# Editing an antibody Fv against the flagellar chaperone FliS

The target was the flagellar secretion chaperone FliS from Betaproteobacteria.

Target sequence: MYAATMFTPRRPGHHGAAGYQATGMEIQVAGADAHRLVSLLFEGFESSVADAQGAIIARDVDRKCRAITRAIRIVDEGLRAHLNMKAGGALAQDLAELYAYIVKRLTLANARNDSEMLAECKRLMQPLHEAWVAIGQQDQAR

Starting antibody Fv: VH: EVQLVESGGGLVQPGGSLRLSCAASGFTFNSYFMVWVRQAPGKGLEWVAFINLDGSEIYYADTMKGRFTISRDNSKNTLYLQMNSLRAEDTAVYYCTRRGPPSLNYTVWGQGTLVTVSS VL: DIQMTQSPSSLSASVGDRVTITCSASSSIYSVYWYQQKPGKSPKPWIYRTSNLESGVPSRFSGSGSGTDFTLTISSLQPEDFATYYCQHATLLTSTFGQGTKVEIK

Here is the predicted structure of the unmutated complex.
Amino acid sequence: MYAATMFTPRRPGHHGAAGYQATGMEIQVAGADAHRLVSLLFEGFESSVADAQGAIIARDVDRKCRAITRAIRIVDEGLRAHLNMKAGGALAQDLAELYAYIVKRLTLANARNDSEMLAECKRLMQPLHEAWVAIGQQDQAR
Amino acid sequence: EVQLVESGGGLVQPGGSLRLSCAASGFTFNSYFMVWVRQAPGKGLEWVAFINLDGSEIYYADTMKGRFTISRDNSKNTLYLQMNSLRAEDTAVYYCTRRGPPSLNYTVWGQGTLVTVSS
Amino acid sequence: DIQMTQSPSSLSASVGDRVTITCSASSSIYSVYWYQQKPGKSPKPWIYRTSNLESGVPSRFSGSGSGTDFTLTISSLQPEDFATYYCQHATLLTSTFGQGTKVEIK
């Protein structure tokens, strides 16, 4: 059972004194631009999946569940939410379908303690993260 | 070099069975969704079946449901199509193709294997 | 299920002609994918997400459209462009092809 407080930012657009240190995804955007926000989501996803894989090795069920739940929220509430506004049209639809698939696979990996399914999710996400970085470099480059 | 090579086609009588294979090389096979597409002689492309990375999610075109089984063996880098209860209208060249993120199009195609269903 | 209808089914054209192929979806979709196929060969990816040329595709090709109506255009037909072109609607899991448009030398 995940407490809602693990995933709820203490204050919109700000973090600090409330001390969100939990395994959940804190909104850590204070003045960051949209590209930076999405980069942080990709990085958080990768970190969360690695944490879950480590937890499976350590046979730490609570840590695994927290890490996978964090990964799911990053994809479902972070990455998918960003899509409806930035990419538009066809690309957003393609990505939304992939994100929905990844969320389903994370859920199954949690139920089955399946580290290979977690590795699958990382492999699927990696090209998206790389493409996102490339887009930011092109927008900043002239 | 990235390659997909189909095999196992041939002549079979109606009601018969065939098993097609698709050998993959030059890429990380278990990182791609795989698809069978067929093309009847002189006709267009028809999607047949989809399989996810580990084979746990599978979808078929309605006309093949119950008769065809897609599978994969990631340790052998091979995709399969088991075709049962074959009919004359199943006569086609069968292609395997891959799909991977972020693109939804089919980026690599084999050369195809011909299945002929005839008395 | 989305059905894809191409028009025309075939056409004859001369080198240098401007050629337009249309693809209509049975209901609104976000994009189409195009493939080129020459006789005896497997299909080649040609245009992705409506308007983006695959690597190696000549700039005389373009794609456009939205909603239910999409087009592939060849601005000045060349001998190597005589082939059959297919449009496709794809989701992550499934897809539907148009019936194809054969482009022939007049």
């Amino acid at each position: 059972m995940y407490a809602a407080t693990m995933f709820t930012p203490r204050r919109p657009g700000h973090h600090g004194a409330a001390g969100y240190q939990a395994t959940g995804m804190e909104i850590q955007v204070a003045g960051a631009d949209a590209h930076r926000l999405v980069s942080l989501l990709f990085e958080g996803f990768e970190s969360s999946v690695a944490d879950a894989q480590g937890a499976i090795i350590a046979r730490d069920v609570d840590r695994k569940c927290r890490a996978i739940t964090r990964a799911i929220r990053i994809v479902d509430e972070g990455l998918r939410a960003h899509l409806n506004m930035k990419a538009g049209g066809a690309l957003a639809q393609d990505l939304a379908e992939l994100y929905a698939y990844i969320v389903k696979r994370l859920t199954l990996a949690n139920a089955r303690n399946d580290s290979e399914m977690l590795a699958e999710c990382k492999r699927l996400m990696q090209p998206l993260h790389e493409a996102w970085v490339a887009i930011g470099q092109q927008d900043q480059a002239r | 070099e990235v390659q997909l090579v189909e095999s196992g086609g041939g002549l079979v009588q109606p009601g018969g069975s065939l098993r097609l294979s698709c050998a993959a090389s030059g890429f990380t096979f278990n990182s791609y969704f795989m698809v069978w597409v067929r093309q009847a002689p002189g006709k267009g492309l028809e999607w047949v079946a989809f399989i996810n990375l580990d084979g746990s999610e599978i979808y078929y075109a309605d006309t093949m449901k119950g008769r065809f089984t897609i599978s994969r063996d990631n340790s052998k880098n091979t995709l399969y199509l088991q075709m049962n209860s074959l009919r004359a209208e199943d006569t086609a060249v069968y292609y395997c193709t891959r799909r991977g993120p972020p693109s939804l199009n089919y980026t690599v195609w084999g050369q195809g294997t011909l299945v002929t269903v005839s008395s | 299920d989305i059905q894809m209808t191409q028009s025309p089914s075939s056409l004859s054209a001369s080198v240098g002609d401007r050629v337009t192929i249309t693809c209509s979806a049975s209901s609104s979709i976000y994009s189409v994918y195009w493939y080129q196929q020459k006789p005896g060969k497997s299909p080649k990816p040609w245009i992705y997400r409506t308007s983006n040329l695959e690597s190696g595709v000549p700039s005389r090709f373009s794609g456009s459209g939205s909603g239910t109506d999409f087009t592939l255009t060849i601005s000045s037909l060349q001998p190597e462009d005589f082939a059959t072109y297919y449009c496709q609607h794809a989701t992550l899991l499934t897809s539907t092809f148009g019936q194809g448009t054969k482009v022939e030398i007049k």

Every structure and outcome described here was predicted by computation, and none was measured.

## The heavy-chain loops and light-chain Tyr30

The first candidate carried H:p.Leu53Trp (H: and L: mark the binder's heavy and light chains, each numbered sequentially, and unprefixed residues belong to FliS). Predicted affinity after this edit was sharply reduced. In CDR-H2, H:Leu53 had rested against Glu120 and Leu124, whereas the tryptophan variant could not be placed reliably on the target. The bulky indole may have been too much for that spot. The starting design remained the template, the best design so far and the base for further edits.

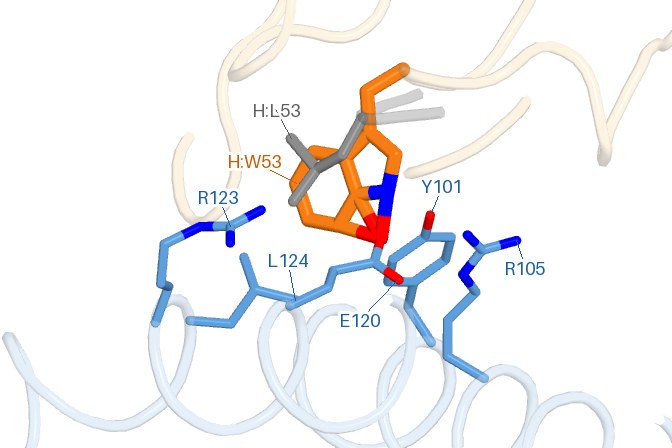
H:p.Leu53Trp near Glu120, Arg123 and Leu124, with the old side chain in gray, the new one in orange and target residues in blue. Each close-up shows one of several predicted models, with close polar atoms joined by dashes; the discussion ignores those that don't recur across predictions.

Compared with the template, the candidate carrying H:p.Asn30Gly showed essentially no change in predicted affinity. H:Asn30, in CDR-H1, had made a backbone hydrogen bond to Arg123, which glycine only grazed. That bond apparently counted for little, and the edit was not kept.

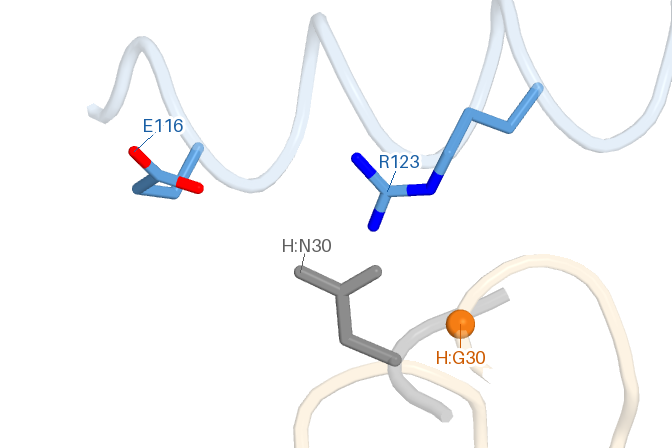
H:p.Asn30Gly with target residues Glu116 and Arg123.

The pair H:p.Leu53Phe/L:p.Tyr30Ile was predicted to be strongly affinity-reducing. H:Leu53 had lain against Glu120 and Leu124, and L:Tyr30 of CDR-L1 against Ala90 and Gln93. With both replaced, no trustworthy binding mode emerged. Neither edit could be blamed individually, and both were dropped.

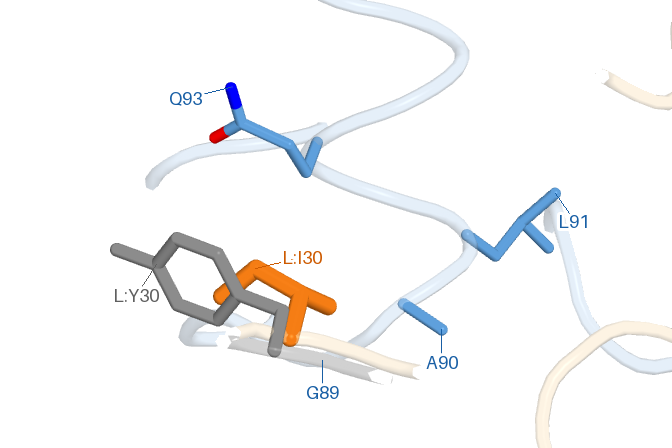
L:p.Tyr30Ile beside Ala90, Leu91 and Gln93 of FliS.

## Around Tyr101, Arg105 and Arg123

After H:p.Phe33Glu, computed affinity fell steeply. This CDR-H1 phenylalanine had nestled against Tyr101 and Leu124, and the glutamate variant gave no dependable complex. A carboxylate is costly to strip of water, so it was probably a poor substitute for a ring on this largely nonpolar patch. Phenylalanine stayed.

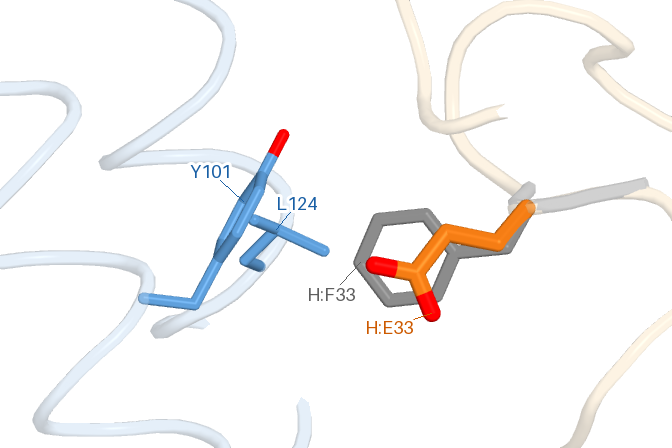
H:p.Phe33Glu, laid onto the earlier design's pose, with Tyr101 and Leu124.

Relative to the template, the candidate with H:p.Asn52Tyr showed a large loss of predicted affinity. H:Asn52 in CDR-H2 had hydrogen-bonded to Tyr101, but with tyrosine there the binder's position became uncertain. A long aromatic side chain probably could not reproduce the geometry of the compact amide, and the edit was discarded.

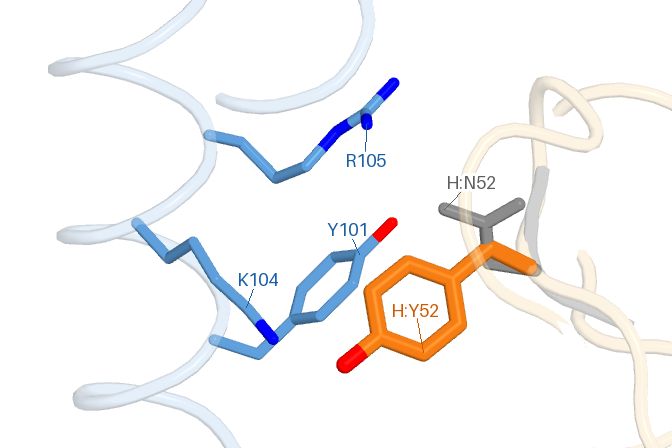
H:p.Asn52Tyr, overlaid on the earlier design's pose, near Tyr101, Lys104 and Arg105.

H:p.Ser56Asp was predicted to be affinity-enhancing. The CDR-H2 serine had formed a hydrogen bond with Arg105, and aspartate turned this into a salt bridge. Nearby, H:Asp54 gained a salt bridge to Arg123. Pairing a short acidic side chain with arginine's positive charge plausibly explained the gain, and this candidate became the template.

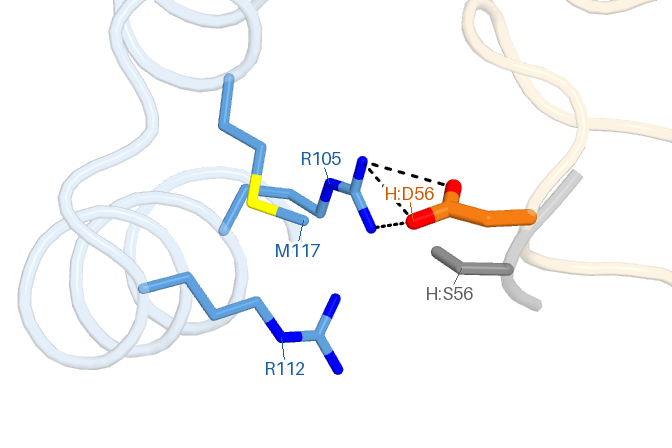
H:p.Ser56Asp with target residues Arg105, Arg112 and Met117.

Expected affinity after H:p.Ser31Asn was about the same. In the current template, H:Ser31 of CDR-H1 only brushed Arg123. Asparagine lay more fully against it, and H:Asn52 picked up a hydrogen bond to Glu120. These additions brought no clear benefit, perhaps because the polar groups were equally well served by water, so serine was retained.

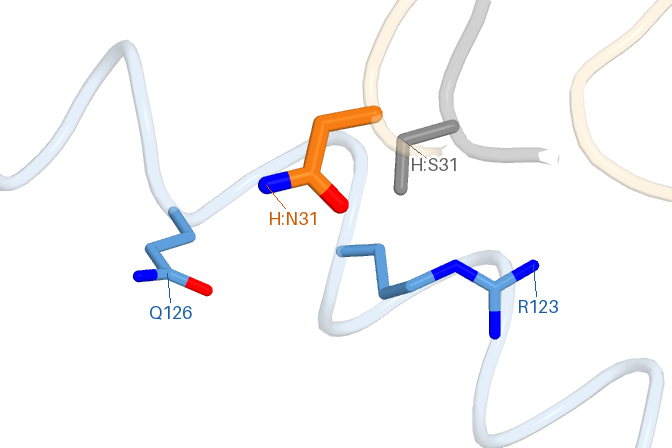
H:p.Ser31Asn beside Arg123 and Gln126 of FliS.

## The patch around Asp94

Against the template, the candidate carrying L:p.Tyr33Asn/L:p.Arg49Leu showed a gain in predicted affinity. L:Tyr33 in CDR-L1 had hydrogen-bonded to Asp94, and L:Arg49 in CDR-L2 had leaned on Ala90 and Leu91. Neither replacement kept a lasting contact with FliS. The binder shifted, so that in CDR-H3, H:Pro101 met Leu124 while H:Pro102 left Leu128. The local contacts did not explain the gain, though the new seating may have contributed. Both edits entered the template.

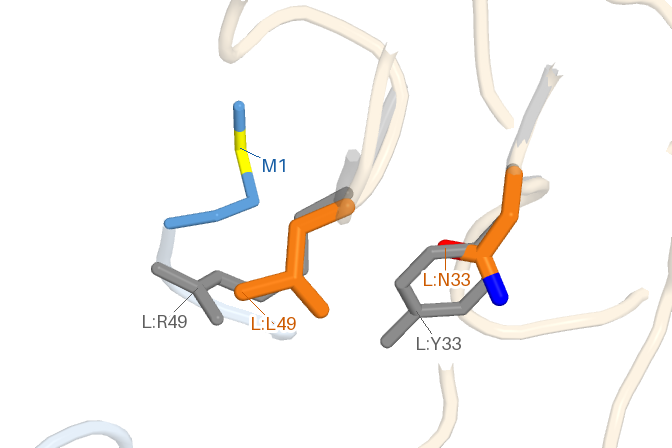
L:p.Tyr33Asn/L:p.Arg49Leu, with the old binder laid onto the new pose and target Met1 drawn.

The reversion L:p.Leu49Arg was computed to be affinity-enhancing. Where leucine had found no stable partner, arginine again lay along Ala90 and Leu91 and now also formed a salt bridge with Asp94. Its hydrocarbon stem and charged tip seemed well matched to a nonpolar patch bordered by an acid. This candidate became the template, leaving L:p.Tyr33Asn as the only net change from these two steps. Removing the tyrosine may have freed Asp94 to pair with the arginine.

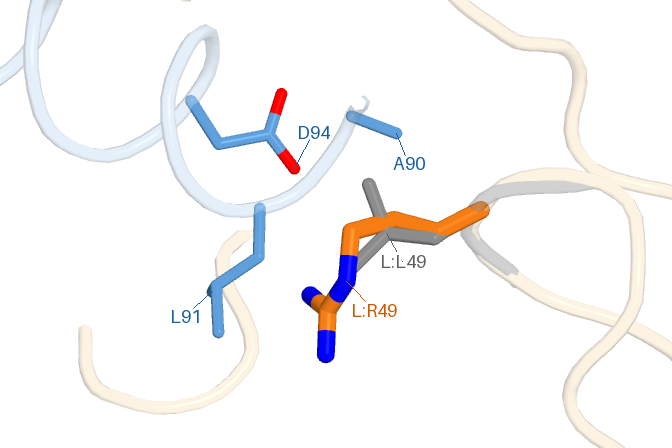
L:p.Leu49Arg near Ala90, Leu91 and Asp94, with the old binder laid onto the new pose.

Modelled affinity after H:p.Leu104Gly was reduced. The CDR-H3 leucine had sat against Asp94, whereas glycine made no persistent contact and the binder moved. H:Asp56 gained a salt bridge to Arg112, but H:Asn30 lost its packing with Arg123, and H:Asp54 lost both its packing with Glu120 and its bridge to Arg123. A side chain at this position probably helped seat the whole Fv, and leucine was kept.

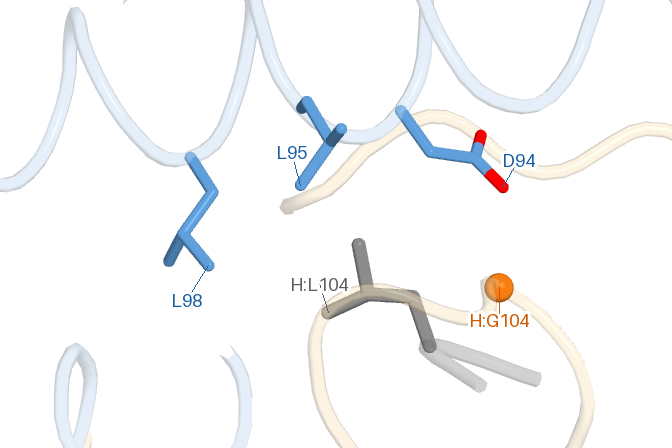
H:p.Leu104Gly with target residues Asp94, Leu95 and Leu98.

Compared with the template, the candidate bearing H:p.Asp56Glu/H:p.Leu104Trp showed a large loss of predicted affinity. H:Glu56 kept the salt bridge to Arg105 and added Arg112. H:Trp104 spread from Asp94 to Glu97 and Leu98, hydrogen-bonding to Glu97. Elsewhere, H:Ser31 gained a hydrogen bond to Arg123, but that arginine lost its packing with H:Asn30 and its bridge to H:Asp54, and H:Glu57 lost a bridge to Arg105. The larger side chains may have disturbed their surroundings, yet the contacts hardly explained so steep a fall. Neither edit could be singled out, and neither was kept.

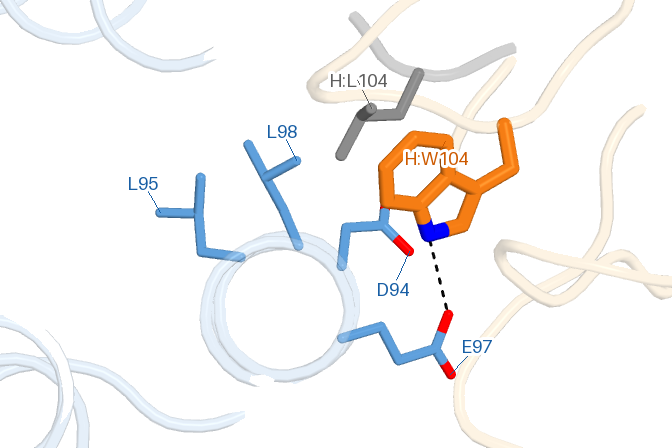
H:p.Leu104Trp among Asp94, Leu95, Glu97 and Leu98 of FliS.

## The helix carrying Glu120

H:p.Asp54Ile was predicted to be affinity-enhancing. This CDR-H2 aspartate had formed salt bridges with Arg105 and Arg123, but it also pressed against the like-charged Glu120. Isoleucine gave up those bridges and settled against Glu116 and Met117, while L:Leu93 in CDR-L3 gained contact with Tyr101. Relief of charge repulsion, together with nonpolar packing, probably outweighed the lost ion pairs. The edit joined the template.

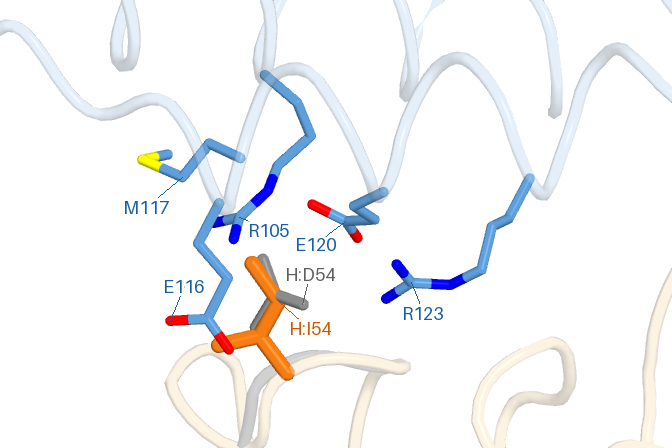
H:p.Asp54Ile with target residues Arg105, Glu116, Met117, Glu120 and Arg123.

After H:p.Leu53Phe/H:p.Leu104Ile, predicted affinity was essentially unchanged. H:Phe53 kept leucine's contacts with Glu120 and Leu124 and reached Arg123, while H:Ile104 still touched Asp94. H:Pro102 gained Pro127 and Leu128, but packing was lost between H:Asn30 and Arg123, H:Phe33 and Leu124, and H:Pro101 and Pro127. The pair was not adopted. Phenylalanine could evidently be accommodated here, which cast suspicion on L:p.Tyr30Ile in the earlier pair, although the template had changed since then.

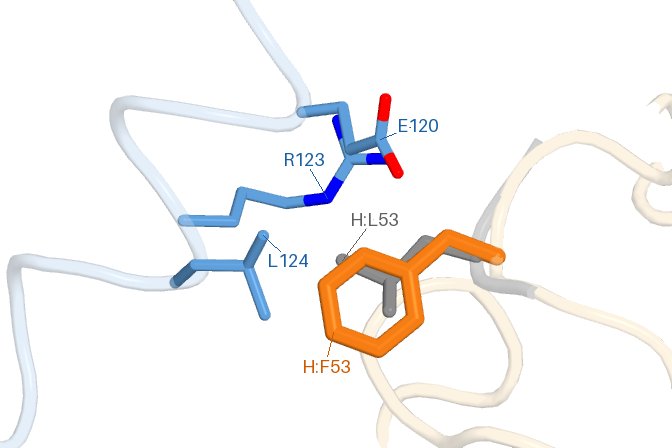
H:p.Leu53Phe beside Glu120, Arg123 and Leu124 of FliS.

Relative to the template, the candidate with H:p.Ser31Thr showed no real change in computed affinity. Serine had skimmed Arg123 and Leu124, and threonine, with its extra methyl group, made fuller contact with Arg123. As with asparagine, the closer approach seemed to add little, and serine stayed.

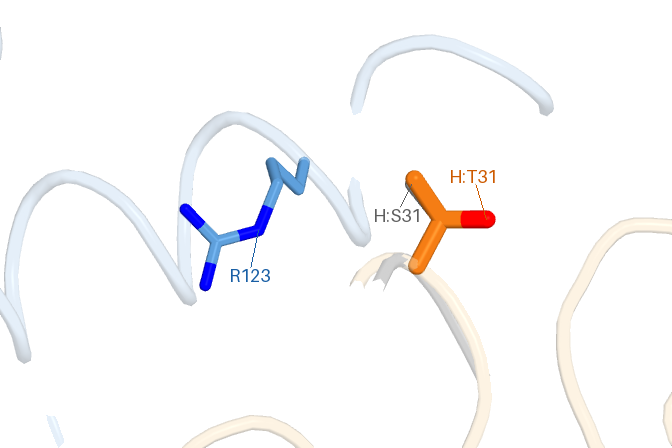
H:p.Ser31Thr with target residue Arg123.

## The interface as a whole

The best design carried H:p.Asp54Ile/H:p.Ser56Asp/L:p.Tyr33Asn. Its predicted affinity was far better than that of the starting Fv, and its interface was modelled with confidence.

Final sequence: VH: EVQLVESGGGLVQPGGSLRLSCAASGFTFNSYFMVWVRQAPGKGLEWVAFINLIGDEIYYADTMKGRFTISRDNSKNTLYLQMNSLRAEDTAVYYCTRRGPPSLNYTVWGQGTLVTVSS VL: DIQMTQSPSSLSASVGDRVTITCSASSSIYSVNWYQQKPGKSPKPWIYRTSNLESGVPSRFSGSGSGTDFTLTISSLQPEDFATYYCQHATLLTSTFGQGTKVEIK

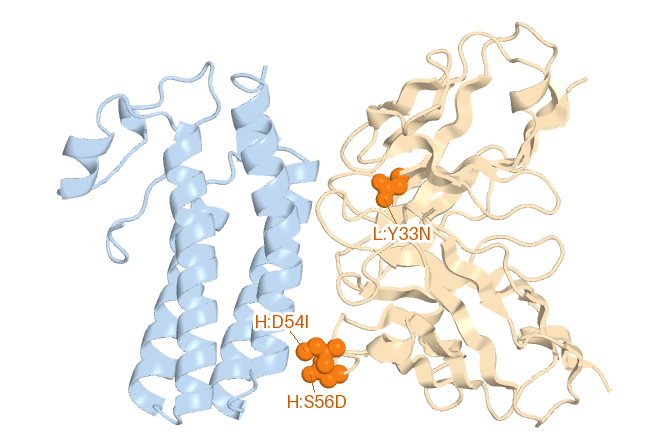
The final complex, with FliS in pale blue, the binder in pale orange and side chains that differ from the start as orange spheres.

The predictions favored a largely nonpolar center over Leu98, Tyr101 and Leu124, covered by aromatic H:Phe33 along with H:Leu53, H:Pro101, L:Leu92 and L:Leu93, while the small amide of H:Asn52 bonded to Tyr101. Around it they favored complementary charges: H:Asp56 facing Arg105, H:Glu57 facing Lys104 and Arg105, and L:Arg49 facing Asp94, with asparagine preferred to tyrosine at L:33. Medium-sized aliphatic side chains suited H:54 and H:104, whereas the edits tried at H:30 and H:31 made little difference.

They disfavored an acid at H:33 or beside Glu120 at H:54, tyrosine at H:52, tryptophan at H:53 and glycine at H:104. Extra contacts alone were a poor guide to predicted affinity, and a side chain's size and its fit with all the neighboring charges appeared to matter more.